# Mutating an antibody against a DUF4160 protein

The target is a bacterial DUF4160 domain-containing protein: MKSYREGHYRFFLFSREEERMHVHVVSGEGEAKFWLDPDIELARNHKYSGKKLKQIESLVEVNYNELVSAWQQHFKCGSH

The starting antibody Fv, with heavy (H:) and light (L:) chains each numbered sequentially: VH: QVQLVESGGGVVQPGRSLRLSCAASGFTFSDYYMHWVRQAPGKGLEWVALILKNIDVAYYSDSVKGRFTISRDNSKNTLYLQLKSLRPDDTAVYYCVGDKIYGNIRLLDHWGQGTLVTVSS VL: DIQMTQSPSSLSASIGDRVTITCRASRHISTRVNWYQHKPGRAPKLLIYEASRLYAGVPSRFSGSGSGTDFTFTISSLQPEDFATYYCQQYITAPLAFGGGTKVDIK

This is the structural model for those sequences.
């Protein structure tokens, strides 16, 4: 598990066998999961409003290359 | 026609403040991440700051962090840069830049003509 | 931070010449490189993105190649409007970084 912080949001990268690249974004307001491959796509939302989800998506988008790089470097070293 | 027009540059003394503006037209301003990029005389391009769309989050180069503030007003299609505690090495042409992100691709494809800031005693 | 080392810093060329500019990243950046043209008093223009993709409306005499740390920008047959300064730029991570520039002058 790798985690990153942006303001009050925490980004978690989990590696599971056969699972698509994704990121979990957690705060005191809720939790959301986004797929990173082939494109950014909301997979699951718990408690975030539509407005808040757009804000979170912008954070995921601007950090996309770093998130994918972190996924590929850390999770490919021991597994896919 | 896409257009970015910077204004607010001028000659100021060290330690003073200045506010730059960038008026946007011909594209959906609110869909773009916005940057400032500068070029000091005789030097290359240097990235200065980025403000996100949809959320008030900004990133700064180390050379300006704590002194400069980037902001935007989507209702006016305007990007701003507040420059405080100016130094002679902040002398540069300042460019407003629009950035459309597509996954791992970043297209810094909309540029203004720049506004000159000269900081001298 | 990633440093982009661009060479040469300047060159002189004649109309019709093939011009080659190189850029080296201080670490592996995949294909996350853009190339720009800049003329004094004008806005910089994006020419090439993702190391090798031609931006819309850009003439086909411009091209780019490379992956990892070594990147090349080429003008196949130099035209009068191509005398300018050219920059590479990485976008894999913040802070974004430009190469030092290559001034292409008339011979």
């Amino acid at each position: 598990m790798k985690s990153y912080r942006e303001g009050h949001y925490r980004f978690f990268l989990f590696s599971r066998e056969e699972e698509r690249m994704h990121v979990h974004v957690v705060s005191g307001e809720g939790e959301a999961k986004f797929w990173l491959d082939p494109d950014i796509e909301l997979a699951r939302n718990h408690k975030y409003s539509g407005k808040k989800l757009k804000q979170i998506e912008s954070l995921v988008e601007v950090n996309y290359n770093e998130l994918v790089s972190a996924w590929q470097q850390h999770f490919k070293c021991g597994s896919h | 026609q896409v257009q970015l027009v910077e204004s607010g540059g001028g000659v100021v003394q060290p330690g003073r403040s200045l506010r730059l503006s960038c008026a946007a037209s011909g594209f959906t301003f609110s869909d773009y991440y916005m940057h400032w990029v500068r070029q000091a005389p005789g030097k290359g391009l240097e990235w200065v700051a980025l403000i996100l769309k949809n959320i008030d989050v900004a990133y700064y180069s180390d050379s300006v962090k704590g002194r400069f503030t980037i902001s935007r007003d989507n209702s006016k299609n305007t990007l701003y840069l507040q420059l405080k505690s100016l130094r002679p090495d902040d002398t540069a042409v300042y460019y407003c830049v629009g950035d459309k992100i597509y996954g791992n691709i970043r297209l810094l494809d909309h540029w203004g003509q720049g506004t000159l800031v000269t900081v001298s005693s | 931070d990633i440093q982009m080392t661009q060479s040469p810093s300047s060159l002189s060329a004649s109309i019709g010449d093939r011009v080659t500019i190189t850029c080296r990243a201080s670490r592996h950046i995949s294909t996350r490189v853009n190339w720009y043209q800049h003329k004094p008093g004008r806005a910089p223009k994006l020419l090439i993105y993702e190391a090798s993709r031609l931006y819309a409306g850009v003439p086909s005499r411009f091209s780019g190649s490379g992956s990892g740390t070594d990147f090349t920008f080429t003008i196949s047959s130099l035209q009068p409007e191509d005398f300018a300064t050219y920059y590479c730029q990485q976008y894999i991570t913040a802070p974004l970084a430009f190469g030092g520039g290559t001034k292409v002058d008339i011979k």

Every structure and binding outcome here is a computational prediction, not a measurement.

## H:I55L/L:I92T

H:I55, in CDR-H2, packs against target Q55 and L59, while L:I92, in CDR-L3, grazes target N65 and E66. If we introduce H:I55L/L:I92T, does predicted binding go down?

Prediction: Yes, it drops. No reliable pose emerges, so contacts cannot explain the loss. The starting design remains the parent, our best design so far.

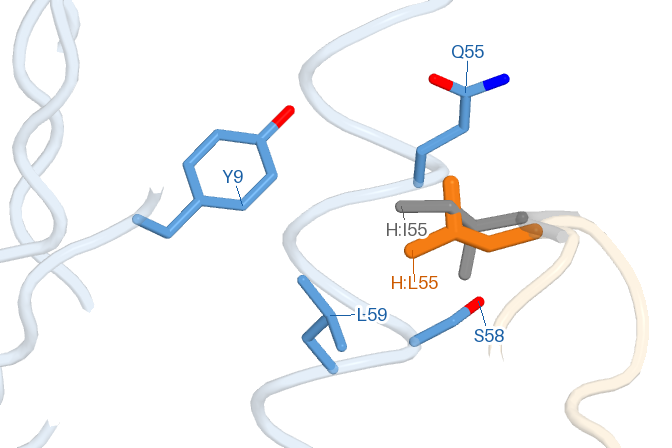
H:I55L near target Q55 and L59, with the old side chain gray, the new one orange and target residues blue. Here and below, any dashes link polar atoms that lie close in one sampled model; the text goes by what most predictions agree on, which may be fewer bonds.

## H:Y33V/H:I101R/H:R106Y/L:Y91K

H:Y33, in CDR-H1, hydrogen-bonds to target S58 and E61 and packs on V62. In CDR-H3, H:I101 rests on E61 and V62, and H:R106 brushes V62. L:Y91, in CDR-L3, skims N65. Should this variant bind more or less avidly than the parent?

Prediction: Less avidly. Its placement is too uncertain to single out a cause, and the parent stays.

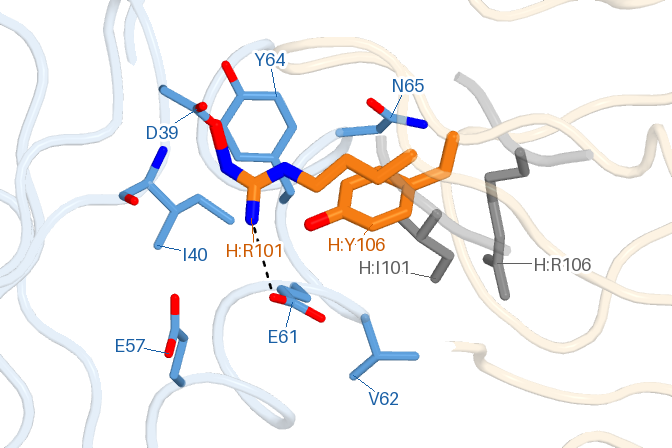
H:I101R and H:R106Y near target E61, V62 and Y64.

## L:I92Q

L:I92 makes only glancing contact with target N65 and E66. With L:I92Q alone, should we expect the binder to improve?

Prediction: Yes, improvement is expected. Glutamine packs against both residues and hydrogen-bonds to the N65 backbone, E66 and S69. Nearby, L:R27 gains a salt bridge to E66, though L:T93 loses its hydrogen bond there. An amide, which both donates and accepts hydrogen bonds, probably suits this polar stretch of helix. This becomes the parent.

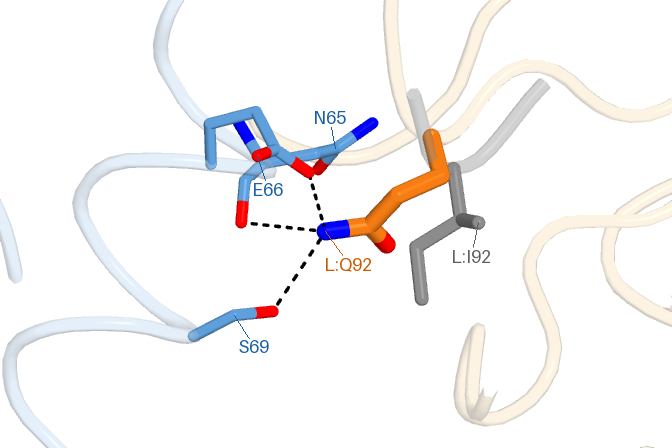
L:I92Q beside target N65, E66 and S69.

## L:S30Y

L:S30, in CDR-L1, has no lasting contact with the target. Would the binder be expected to bind better or worse after L:S30Y?

Prediction: Neither, it should be similar. The ring packs on target S69, but a contact at the rim may be worth little. The mutation is not kept.

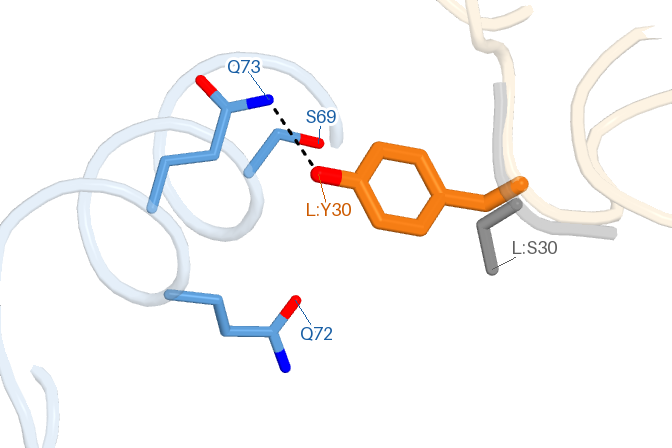
L:S30Y near target S69, Q72 and Q73.

## H:N54E/H:Y59H/H:I101Y/H:N104T

In CDR-H2, H:N54 hydrogen-bonds to target S58, and H:Y59 both bonds to and packs on E6. In CDR-H3, H:I101 touches E61, while H:N104 packs on Y64 and bonds to N65 through its own backbone. Any predicted binding penalty from these mutations?

Prediction: Yes, a penalty. H:Y101 reaches Y64 and H:E54 lies along K54, Q55 and S58, but the bonds to S58 and N65 from the mutated positions vanish, as does H:Y59's packing. Trading hydrogen bonds for looser contact may be the cost. The parent stands.

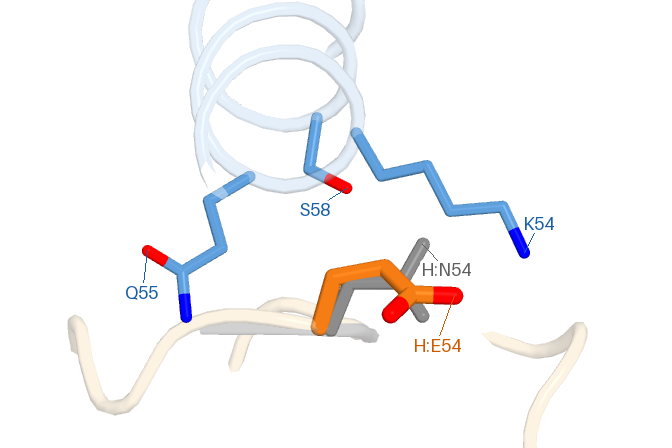
H:N54E beside target K54, Q55 and S58.

## H:L52H

H:L52, in CDR-H2, starts out against target L59 and V62. Does H:L52H strengthen predicted binding?

Prediction: No, binding gets much weaker, and no dependable pose is found. Those target residues form a hydrophobic patch on a helix, where a rigid, polar imidazole plausibly fits poorly. Leucine stays.

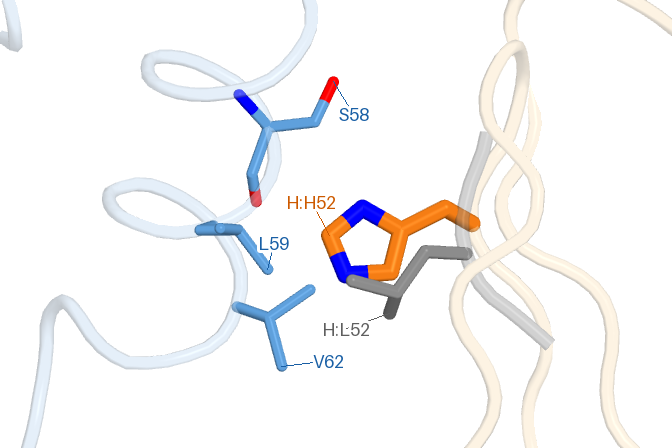
H:L52H near target S58, L59 and V62.

## H:I55N/H:I101H/H:R106Y/L:R32Q

H:I55 covers target Q55 and L59, H:I101 touches E61, and H:R106 hydrogen-bonds to the backbone of E61 and V62. L:R32, in CDR-L1, bonds to N65 and S69. If we replace them together, does predicted binding go down?

Prediction: Yes, sharply. H:N55 loses steady contact, L:Q32 keeps only packing on N65, and H:Y106 bonds to V62 alone. H:H101 still touches E61, but H:K53 loses its salt bridge there. Uncovering hydrophobic L59 may contribute, though no mutation is isolated. None is kept.

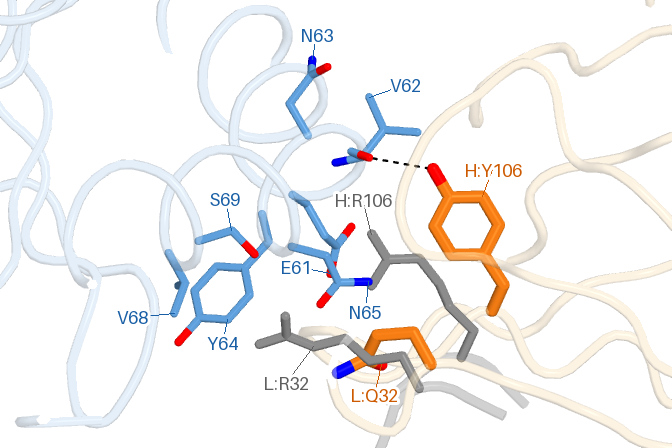
H:R106Y and L:R32Q near target E61, V62, N65 and S69.

## L:T93H

L:T93, in CDR-L3, packs on target E66. Should L:T93H bind more or less avidly than the parent?

Prediction: Less avidly. Histidine still packs on E66, and the L:A94 backbone gains a bond to it. However, the L:R27 salt bridge to E66 disappears, along with L:R32's bond to S69 and H:R106's to V62. The larger ring may disturb its neighbors, so threonine stays.

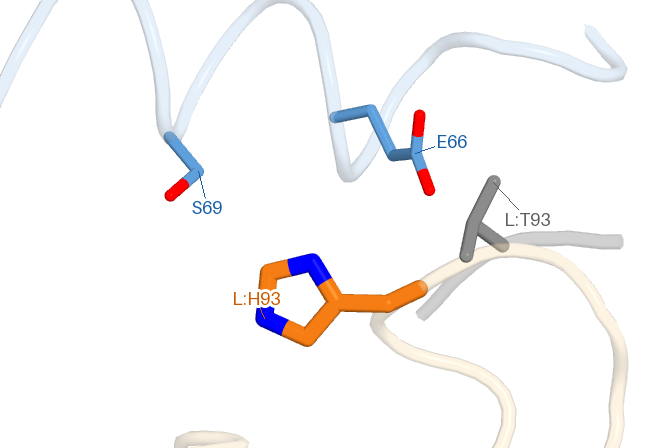
L:T93H near target E66 and S69.

## H:D99E/H:G103R

Both positions lie in CDR-H3. H:D99 has no stable target contact, and H:G103 just brushes target Y64. With H:D99E/H:G103R, should we expect the binder to improve?

Prediction: Yes, improvement is expected. H:E99 stays off the target, while H:R103 forms a salt bridge with D37, hydrogen-bonds to Y64 and the P38 backbone, and packs on P38, D39 and Y64. A long, positive side chain plausibly suits this acidic loop, but an indirect effect of H:E99 cannot be excluded. Both mutations carry forward.

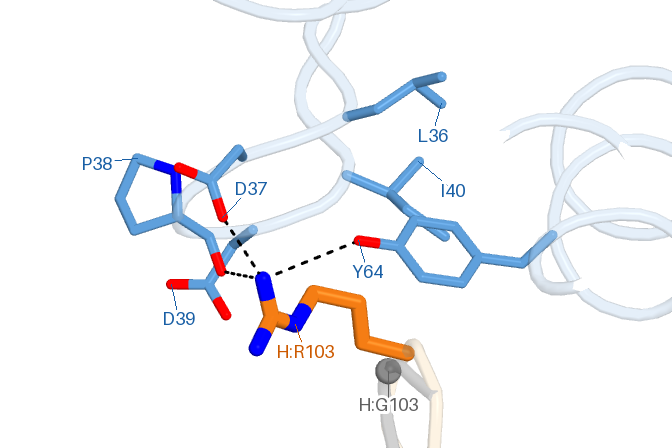
H:G103R near target D37, P38, D39 and Y64.

## L:Q92H

L:Q92 hydrogen-bonds to target N65, E66 and S69. Would we expect better or worse binding after L:Q92H?

Prediction: Worse. Histidine only grazes those residues, and neighboring bonds from H:N104, L:R27 and L:R32 go too. The stiffer ring apparently cannot reach the same partners. Glutamine stays.

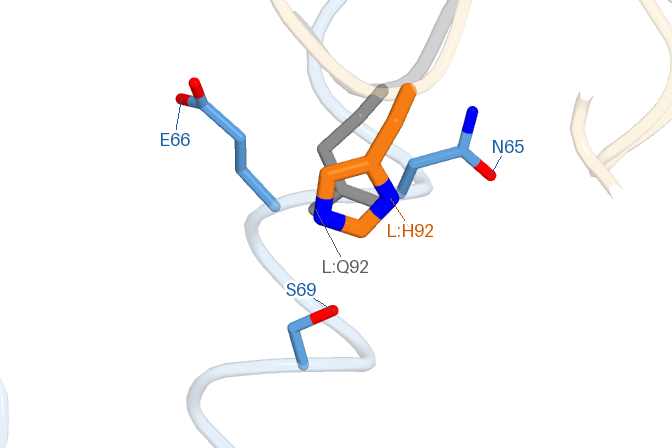
L:Q92H beside target N65, E66 and S69.

## H:Y33N/H:L52I/H:N54S/H:I101A

H:Y33, H:L52 and H:I101 all pack on target V62. H:Y33 also bonds to S58 and E61, and H:N54 to Q55 and S58. Any predicted penalty from these mutations?

Prediction: Yes, a penalty. H:S54 preserves the hydrogen bonds and H:I52 still covers V62, but H:N33 hardly reaches it and H:A101 touches only E61. Thinner packing around V62 is a plausible cause. The parent is unchanged.

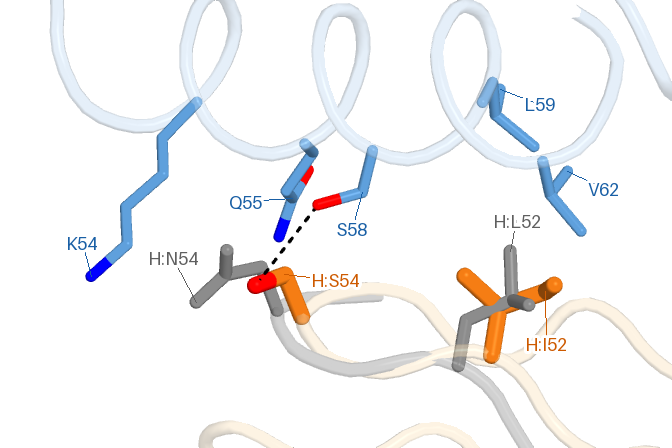
H:N54S and H:L52I near target Q55, S58 and V62.

## H:R103G/L:Q92L

H:R103 engages target D37, P38, D39 and Y64, while L:Q92 bonds to N65, E66 and S69. Does H:R103G/L:Q92L strengthen predicted binding?

Prediction: No, binding stays about the same. Glycine only skims Y64, leucine only packs on N65, and nearby light-chain bonds disappear, although H:L52 regains L59. The contacts do not explain this tolerance, which cautions against calling either old residue essential. The parent is retained.

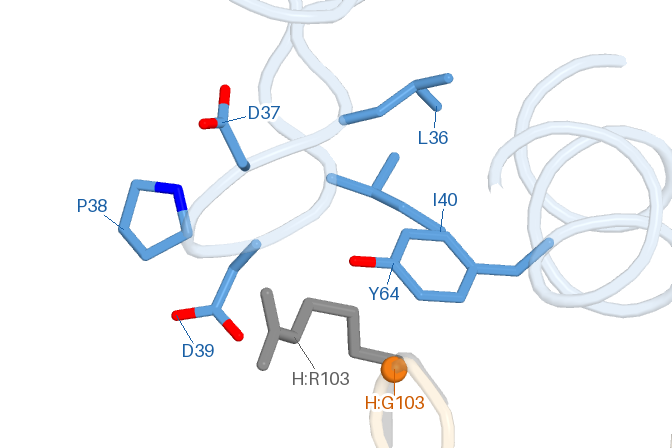
H:R103G near target D37, P38, D39 and Y64.

## H:Y33H/H:V57H/H:N104S/L:R32N

H:Y33 bonds to target S58 and E61 and packs on V62. H:V57, in CDR-H2, touches L59. H:N104 contacts Y64 and N65, and L:R32 bonds to N65 and S69. If we make these mutations, does predicted binding go down?

Prediction: No, it goes up. H:H57 keeps L59 and adds a hydrogen bond to E6, while H:S104 preserves its predecessor's contacts. H:H33 and L:N32 lose their hydrogen bonds but still pack on V62 and N65, respectively. H:L52 gains L59 and H:Y59 gains V62. The new bond and fuller hydrophobic coverage may outweigh the losses, but credit belongs to the set, which becomes the parent.

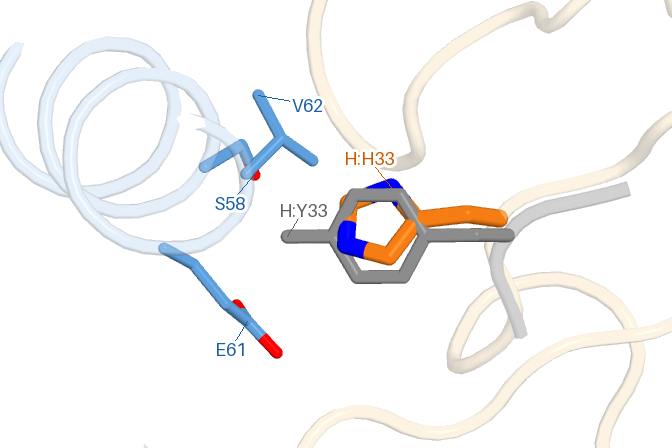
H:Y33H near target S58, E61 and V62.

## H:K53I/H:I55T/H:I101K/H:R103K

H:K53, in CDR-H2, forms a salt bridge with target E61. H:I55 packs on Q55 and L59, H:I101 on E61 and V62, and H:R103 on P38 and Y64. Should this variant bind more or less avidly than the parent?

Prediction: Much less avidly. H:K101 and H:K103 make salt bridges to E57 and D39, but the bridge to E61 is gone, H:T55 misses L59 and H:K101 misses V62. New charge pairs seemingly cannot repay those losses. The parent stays.

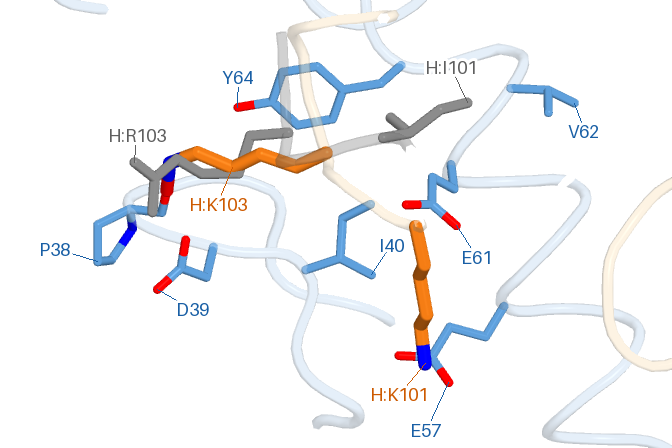
H:R103K and H:I101K near target D39, E57 and E61.

## H:K53Y/H:I55H/H:Y59V/L:Y91W

H:K53 pairs with target E61, H:I55 covers Q55 and L59, and H:Y59 contacts E6 and V62. The L:Y91 backbone bonds to N65. With these mutations, should we expect the binder to improve?

Prediction: No, expect a steep decline. Much of CDR-H2's contact surface changes at once, but without a trustworthy pose the cause remains open. The variant is dropped.

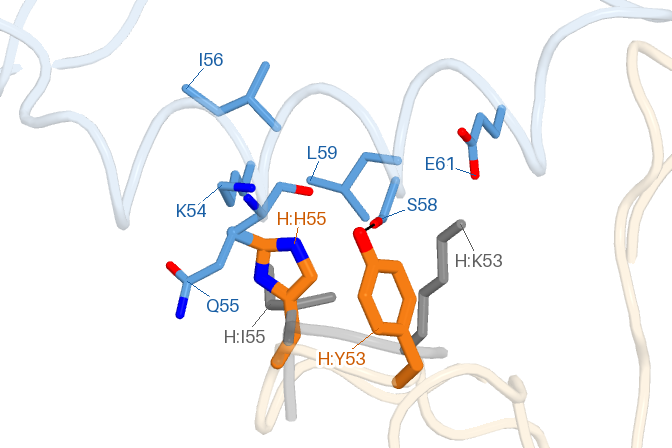
H:I55H and H:K53Y near target Q55, L59 and E61.

## H:Y59W/H:I101T

H:Y59 bonds to target E6 and packs on E6 and V62, while H:I101 packs on E61 and V62. Would we expect better or worse binding after H:Y59W/H:I101T?

Prediction: Worse. Tryptophan keeps tyrosine's contacts, but threonine only grazes E61. Elsewhere, H:I55 loses L59 and H:K53 loses its backbone bond to S58. Either the bulkier ring or the smaller threonine could loosen the fit. Neither is kept.

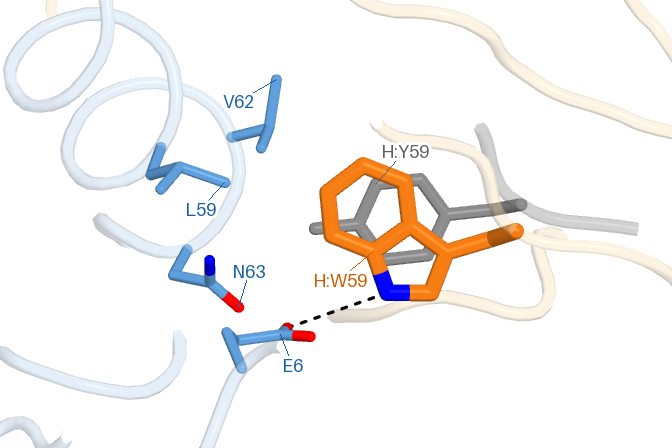
H:Y59W near target E6, L59 and V62.

## The resulting design

The best design combines H:Y33H/H:V57H/H:D99E/H:G103R/H:N104S with L:R32N/L:I92Q. It is predicted to bind far better than the start, with moderate confidence in the modelled interface.

Its sequence is: VH: QVQLVESGGGVVQPGRSLRLSCAASGFTFSDYHMHWVRQAPGKGLEWVALILKNIDHAYYSDSVKGRFTISRDNSKNTLYLQLKSLRPDDTAVYYCVGEKIYRSIRLLDHWGQGTLVTVSS VL: DIQMTQSPSSLSASIGDRVTITCRASRHISTNVNWYQHKPGRAPKLLIYEASRLYAGVPSRFSGSGSGTDFTFTISSLQPEDFATYYCQQYQTAPLAFGGGTKVDIK

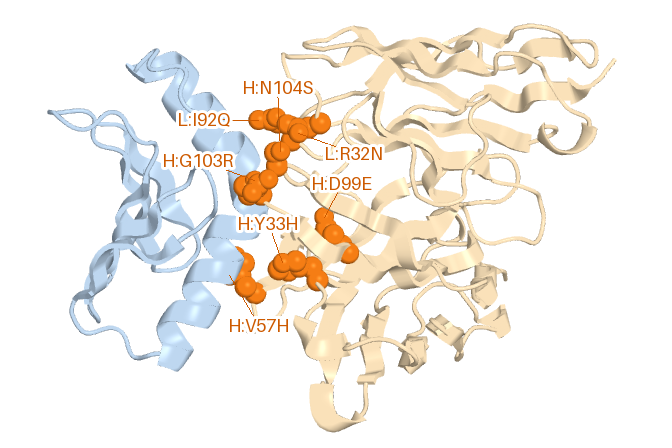
The whole complex, with the target pale blue, the binder pale orange and side chains that differ from the start as orange spheres.

## What the target wants

The predictions favor covering the hydrophobic patch at target L59 and V62 with aliphatic side chains at H:L52, H:I55 and H:I101, flanked by rings at H:H33, H:H57 and H:Y59. Polar partners surround it: positive H:K53 for E61, H:N54 for Q55 and S58, and hydrogen bonds from H:H57 and H:Y59 to E6.

Farther along, they favor a flexible amide at L:Q92 for N65, E66 and S69, a compact L:T93, and positive L:R27 opposite E66. H:S104 packs on Y64 and H:R103 reaches the P38 loop, although H:R103 and L:Q92 can be swapped out together with little predicted change.

The clearest thing to avoid is histidine in place of H:L52, followed by histidine at L:Q92 or L:T93. Every variant that changes H:K53, H:I55 or H:I101 also fares worse, though always alongside other mutations. Extra contacts at the rim bring no dependable predicted gain, especially when the hydrophobic patch loses its cover.